Student: The target is a DUF86 domain-containing protein from Cyanophyceae, possibly just one domain of it: MQSREIHYLLDMLNAAKLARDFASGIEWEDFEADLMRQAAITREIEIIGKAARRISEESQAEVPDIPWHQIIGMRNRIVHEYDRLNLATI

The starting design is an 83-residue minibinder: MAEELRRMFESAESPAEFLLRFLMDYRNNPDEAREAAEEVIEESEDEDSDEAEFFRAALFIADLLNGDGAERALERLIARLEQ

Backbone model:
């Protein structure tokens, strides 16, 4: 049986691909004015961090190059900032 | 380079806004952005500082979005779990 963790890892990869697509071909000056695109990319980054939190410490130890705690911490900071906007998803 | 990046981090109104700016800088000049962020991390007196932790995560996210080493690291873990 495949681990549920494989599902979360795929969520991270897919969210990253979407964020890359959303940022494609745009410069900061235009991006700064595009609040919908900013929100879309931020949402995908939140998904990456949410999925990373679901990965067990045992699995995290298999690839210690990944800064698991820092990724989770960054998502927590972003989620707290947007809590009043009710952007969090589960 | 690191001094400029640190100033931007300190002046940003939100962590999300700064992260998005860093990701765009990284896309445009990945080697320079990586070097600057790594210098900030190395100069931190406390390796658990908010600044150091933020830039470690930001580098991973930036690498992942560019399809660099971070993507391969996740693929390695998937492969190990499939065994």
């Amino acid at each position: 049986m495949q681990s549920r963790e494989i599902h979360y890892l795929l969520d991270m990869l897919n969210a990253a691909k979407l964020a890359r697509d959303f940022a494609s071909g745009i410069e900061w000056e235009d991006f700064e004015a595009d609040l919908m695109r900013q929100a879309a990319i931020t949402r995908e980054i939140e998904i990456i961090g949410k999925a990373a939190r679901r990965i067990s410490e045992e699995s995290q130890a298999e690839v210690p190059d990944i800064p698991w705690h820092q990724i989770i911490g960054m998502r927590n900071r972003i989620v707290h900032e947007y809590d009043r906007l009710n952007l969090a998803t589960i | 380079m690191a001094e400029e990046l640190r100033r931007m981090f300190e002046s940003a109104e939100s962590p999300a806004e700064f992260l998005l700016r860093f990701l765009m800088d990284y896309r445009n000049n990945p080697d320079e952005a990586r070097e600057a962020a790594e210098e900030v991390i190395e100069e931190s007196e406390d390796e658990d500082s908010d600044e150091a932790e933020f830039f470690r995560a930001a580098l991973f996210i930036a690498d992942l979005l560019n399809g660099d080493g971070a993507e391969r690291a996740l693929e390695r873990l998937i492969a190990r779990l499939e065994q």

How does it sit on the target?

Tutor: Every structure and outcome here is a prediction, with no binding measurements behind it. The binder lays three helices against a largely helical, hydrophobic surface. From helix 2, L19 touches target I45 and M74, while L20 and M24 meet target F31. From helix 4, F60, I61 and L65 cover a stretch including target I71, I48 and A16. Helix 5 sets L74, L77 and I78 against the target's L9 to L13 region, and its R80 forms a salt bridge with target E62.

Student: How does L to F at position 19, with M to R at 24, rank against the start?

Tutor: Far below it in predicted binding. F19 still touches target I45 and M74, but R24 keeps only W28, losing target I26, E27 and F31. A charge probably suits that greasy patch poorly, though either edit could contribute.

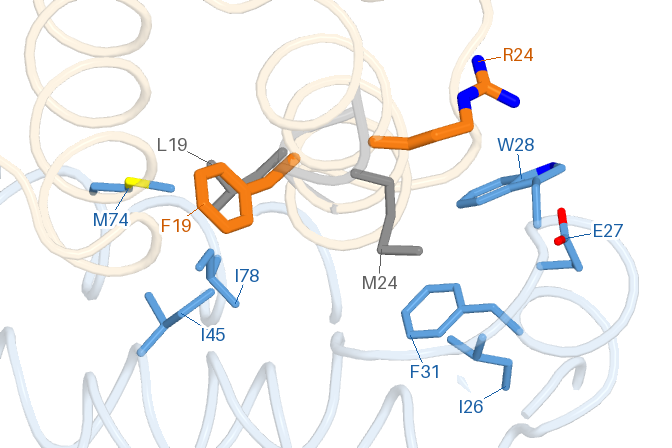
M24R and L19F near target W28, F31, I45 and M74, with old side chains gray, new ones orange and target residues blue. Only one of the repeated predictions is pictured each time, with dashes for its possible hydrogen bonds; the text follows the consensus of the predictions, so the two can differ.

Student: Is binding tighter or looser with L to K at 19, M to D at 24, A to G at 57 and L to K at 74?

Tutor: Far looser, the prediction says, with no reliable placement on the target. Three hydrophobic contact residues become charged, and glycine may weaken helix 4, but their effects can't be separated.

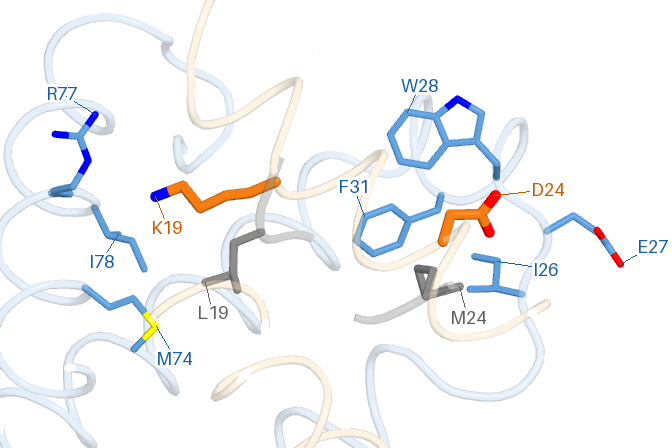
M24D and L19K with target W28, F31, M74 and I78.

Student: Would you expect F to P at 60 to loosen the hold?

Tutor: Yes, the modelled hold loosens. The phenylalanine rests on target I66, P67 and I71, whereas proline reaches only P67. Proline also lacks the backbone hydrogen a helix needs, so it may distort helix 4.

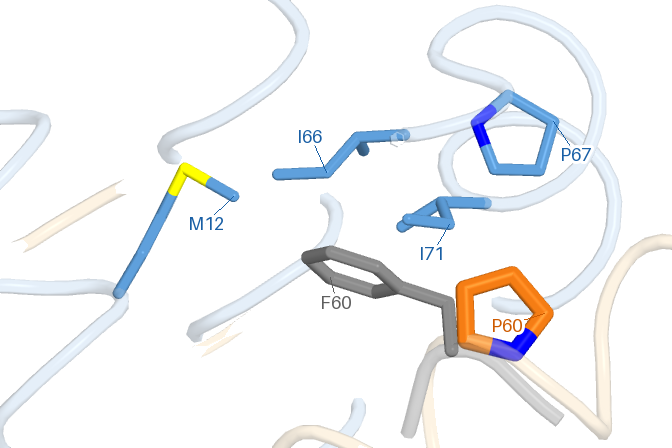
F60P with target M12, I66, P67 and I71.

Student: Does E to D at 82 help, hurt or make no difference?

Tutor: It is predicted to be neutral. The glutamate grazes target I6, and aspartate sits more snugly against it. Exchanging acids at the binder's tip seems to matter little.

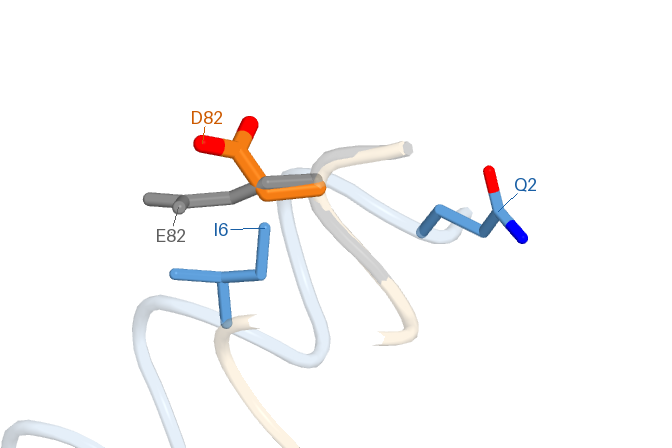
E82D beside target Q2 and I6.

Student: Where does A to N at 16, with I to L at 78, rank?

Tutor: Level with the start in predicted binding. A16 has no lasting contact, while N16 hydrogen-bonds to target T42. L78 keeps target L9 and L10 and adds I6. Extra contacts need not bring a gain.

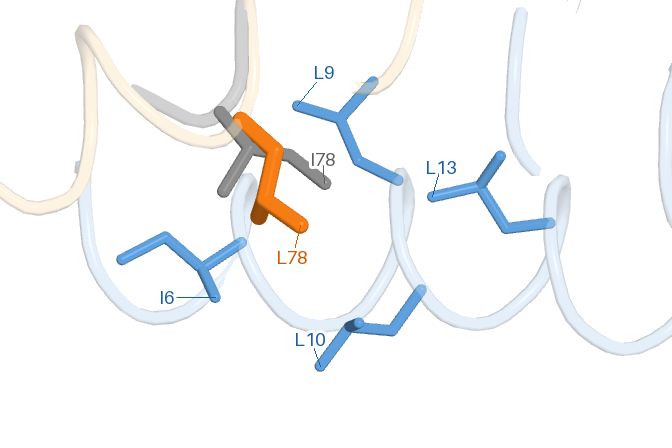
I78L with target I6, L9, L10 and L13.

Student: Does L to W at 19 bind more tightly or more loosely?

Tutor: More loosely, as modelled. Tryptophan keeps target M74 and reaches I78, but gives up I45. The ring is probably too bulky to settle where leucine does.

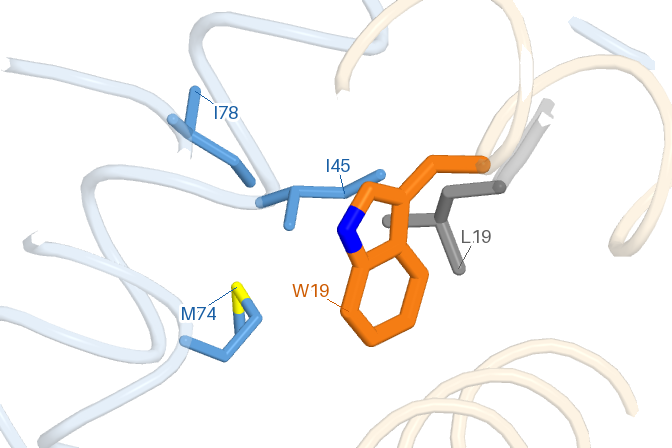
L19W with target I45, M74 and I78.

Student: Should L to E at 65 weaken the grip?

Tutor: Yes, greatly, and the prediction finds no dependable pose. The leucine covers target A16 and A19, and its backbone hydrogen-bonds to target R20. Despite that nearby arginine, the side chain apparently needs to be nonpolar, since alanines cannot compensate a buried charge.

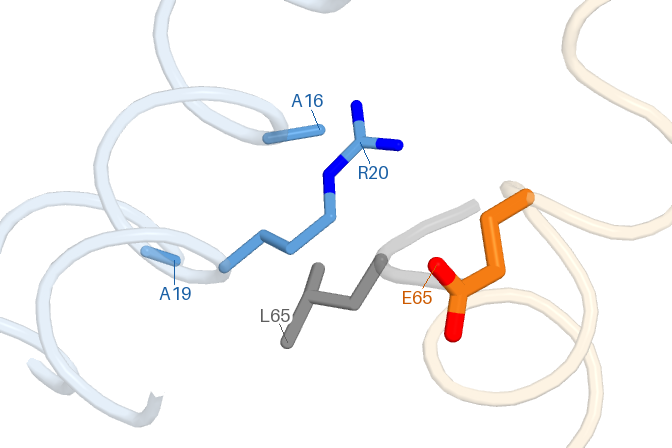
L65E, laid onto the earlier design's pose, with target A16, A19 and R20.

Student: How do you rate R to N at 27?

Tutor: It hurts predicted binding. Arginine hydrogen-bonds to the backbone of target A23 and I26, while asparagine only brushes A23. Binder M24 also loses target E27. A short polar side chain seems to offer nothing in place of those bonds.

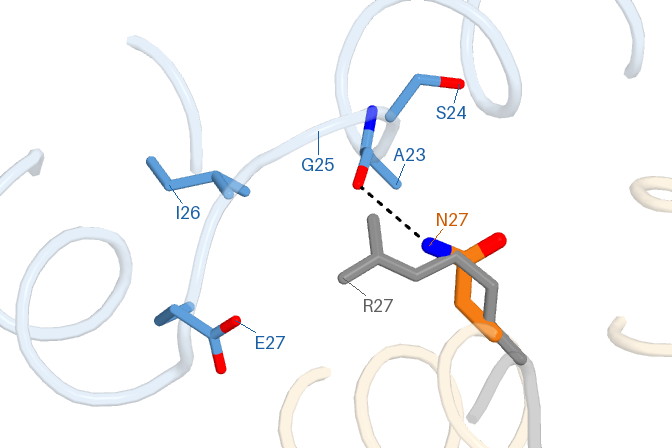
R27N with the target stretch from A23 to E27.

Student: How does a design rank with R to V at 56, A to V at 57, A to G at 73 and L to Y at 74?

Tutor: Far below the start, with no trustworthy predicted pose. A57 lies against target Q70, I71 and M74, and binder L74 against target M12, L13 and I66. Larger side chains may crowd both sites, and valine and glycine are weaker helix formers, but no single cause stands out.

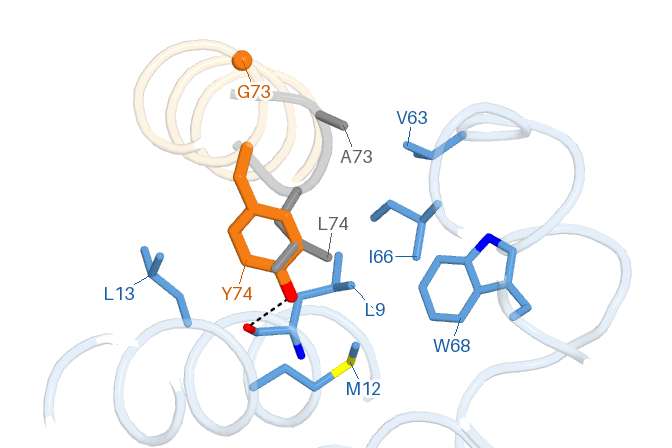
L74Y and A73G with target M12, L13 and I66.

Student: Is binding tighter or looser with R to L at 21 and R to V at 80?

Tutor: Neither; it is expected to be about the same. L21 still leans on target W28, and V80 touches target E62 without the salt bridge. That bridge appears dispensable, at least in this pairing.

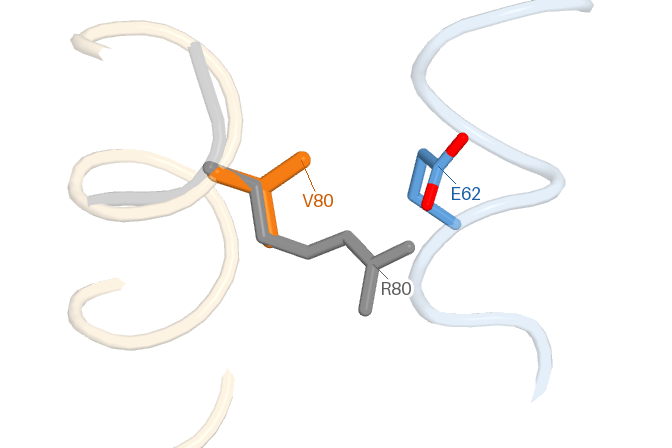
R80V beside target E62.

Student: Would A to L at 16, with R to L at 27, loosen the hold?

Tutor: No, the computed hold is about unchanged. L16 gains target T42, I78 and E81, while L27 gives up the backbone hydrogen bonds and just skims target A23. The edits may offset each other, or both may matter little here.

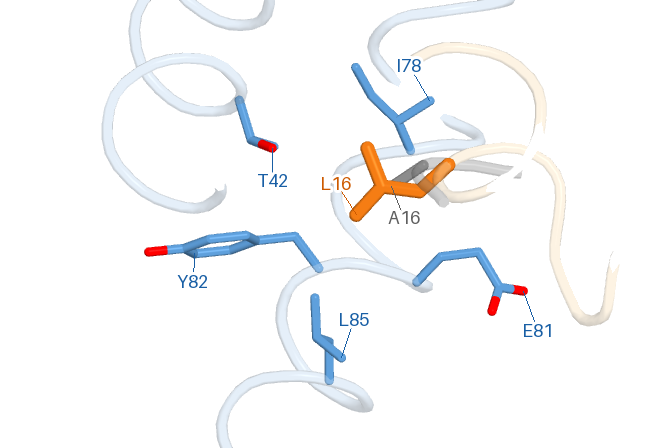
A16L with target T42, I78, E81 and Y82.

Student: What is the verdict on E to N at 53 with F to T at 55?

Tutor: It helps predicted binding, so this replaces the start as the best design so far, and both edits carry forward. N53 adds a hydrogen bond to target Q70, which the glutamate only rests against, and binder P15 gains target R77. Position 55 makes no lasting target contact either way. The amide pairing is a plausible cause, but an indirect effect of T55 is possible too.

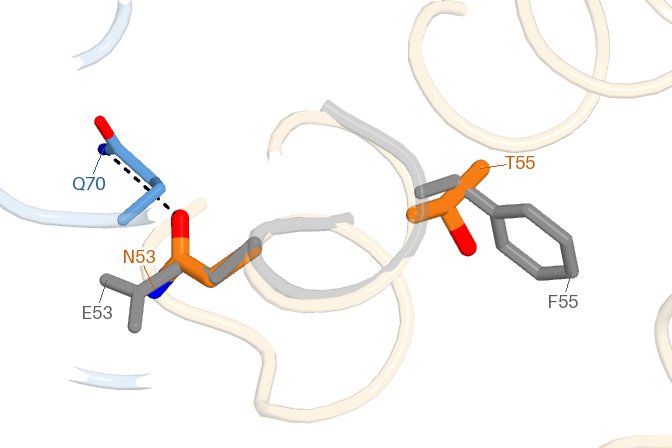
E53N and F55T with target Q70.

Student: Against that design, where do A to H at 16, L to H at 20, N to Y at 53 and F to D at 60 rank together?

Tutor: Far below in the prediction, which cannot place the binder with confidence. The edits remove the leucine on target F31, Q38 and I41, the asparagine bonded to target Q70, and the ring on target I66, P67 and I71. Polar groups on the hydrophobic patches are likely costly, though the blame can't be divided.

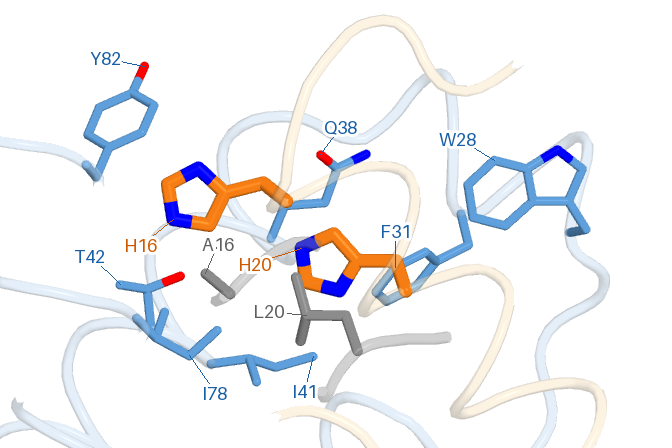
L20H and A16H with target F31, Q38, I41 and T42.

Student: Is it tighter or looser with F to M at 54, F to W at 60, L to R at 74 and E to Y at 75?

Tutor: Predicted to be much looser, with no convincing pose. Binder R74 brings a charge to a site lined by target M12, L13 and I66, and W60 may be too large. Both are only suspects, since F54's packing on target M74 is altered as well.

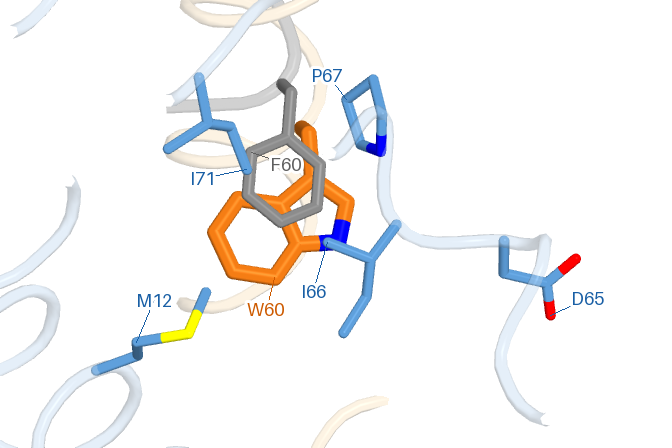
F60W with target M12, I66, P67 and I71.

Student: Do you expect A to L at 16, with L to F at 20, to weaken the grip?

Tutor: Yes, the predicted grip is far weaker. F20 keeps target F31 but trades Q38 and I41 for I26 and W28. L16 meets target F31 and I78, while binder M24 loses target W28 and binder I61 loses target I45. L16 is tolerated in the earlier pairing, so I suspect the ring displaces its neighbours.

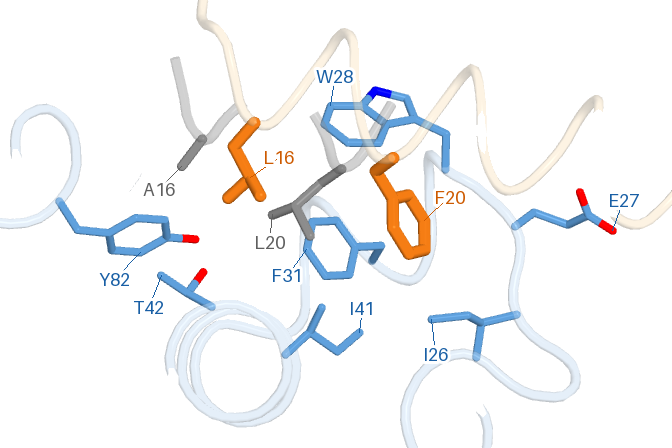
L20F and A16L with target I26, W28, F31, I41 and T42.

Student: How do you rate F to W at 9, A to L at 16, M to L at 24 and L to I at 65?

Tutor: They help predicted binding, and all four carry forward in the new best design so far. W9 grazes target R77, and L16 rests on target T42 and I78, which alanine hardly reaches. L24 keeps target W28 and F31 but loses I26 and E27, while I65 lies against target A16, A19 and R20. Binder R27 and N28 also gain polar bonds to target E27. These edits preserve hydrophobic character, but none can be credited alone.

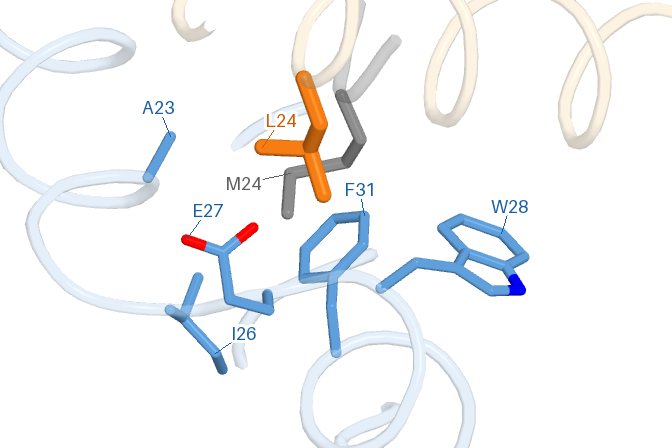
M24L with target I26, E27, W28 and F31.

Student: Where does R to L at 27 rank on that background?

Tutor: Above the best design so far in predicted binding, so it is kept. Arginine's bonds to the backbone of target A23 and I26 disappear, along with its salt bridge to target E27. Instead, L27 settles against target A23, and binder L24 picks up target I26. Leucine only skims A23 in the earlier design with M24, so its benefit probably depends on its neighbours.

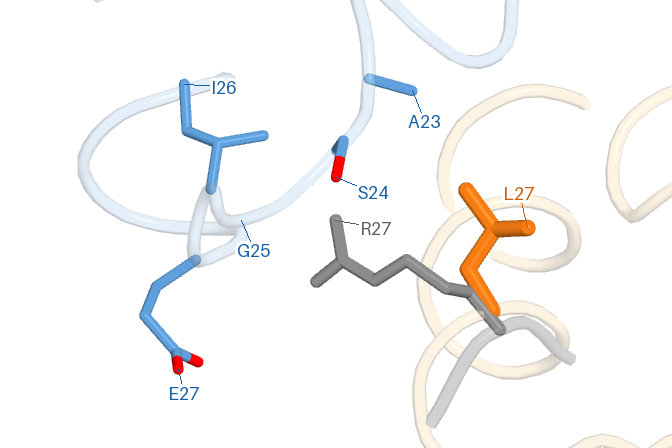
R27L with target A23, I26 and E27.

Student: Which design is best overall?

Tutor: That one, with a confidently modelled interface and far better predicted binding than the start. It carries W9, L16, L24, L27, N53, T55 and I65, and reads: MAEELRRMWESAESPLEFLLRFLLDYLNNPDEAREAAEEVIEESEDEDSDEANFTRAALFIADLINGDGAERALERLIARLEQ

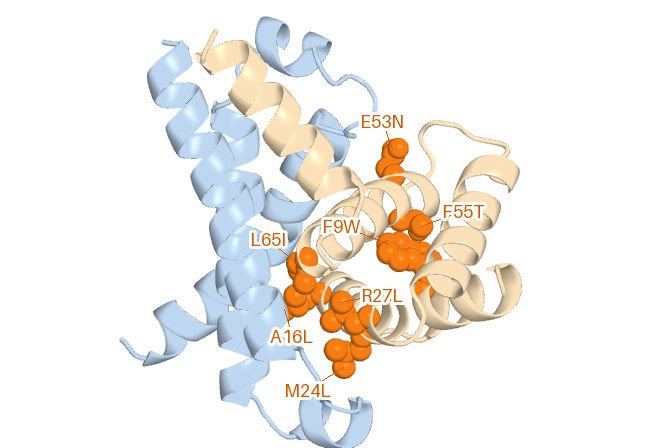
The final complex, with the target pale blue, the binder pale orange and side chains that differ from the start as orange spheres.

Student: So what does this target want from a binder?

Tutor: The predictions favor a broad hydrophobic face with side chains of the right size. On helix 2, that means leucine at 19 for target I45 and M74, and leucines at 20 and 24 around target F31. Leucines also suit 16 and 27, depending on their neighbours. On helix 4, they favor phenylalanine at 60 over target I66, P67 and I71, and leucine or isoleucine at 65 over target A16 and A19. The best design also retains A57, I61 and helix 5's L74, L77 and I78, though none is varied alone.

At the rim, asparagine at 53 fits beside target Q70, while 21, 80 and 82 appear tolerant. The predictions argue against tryptophan at 19, asparagine at 27, proline at 60 and glutamate at 65. Less directly, they also warn against a ring at 20 and charges at 19, 24, 60 or 74.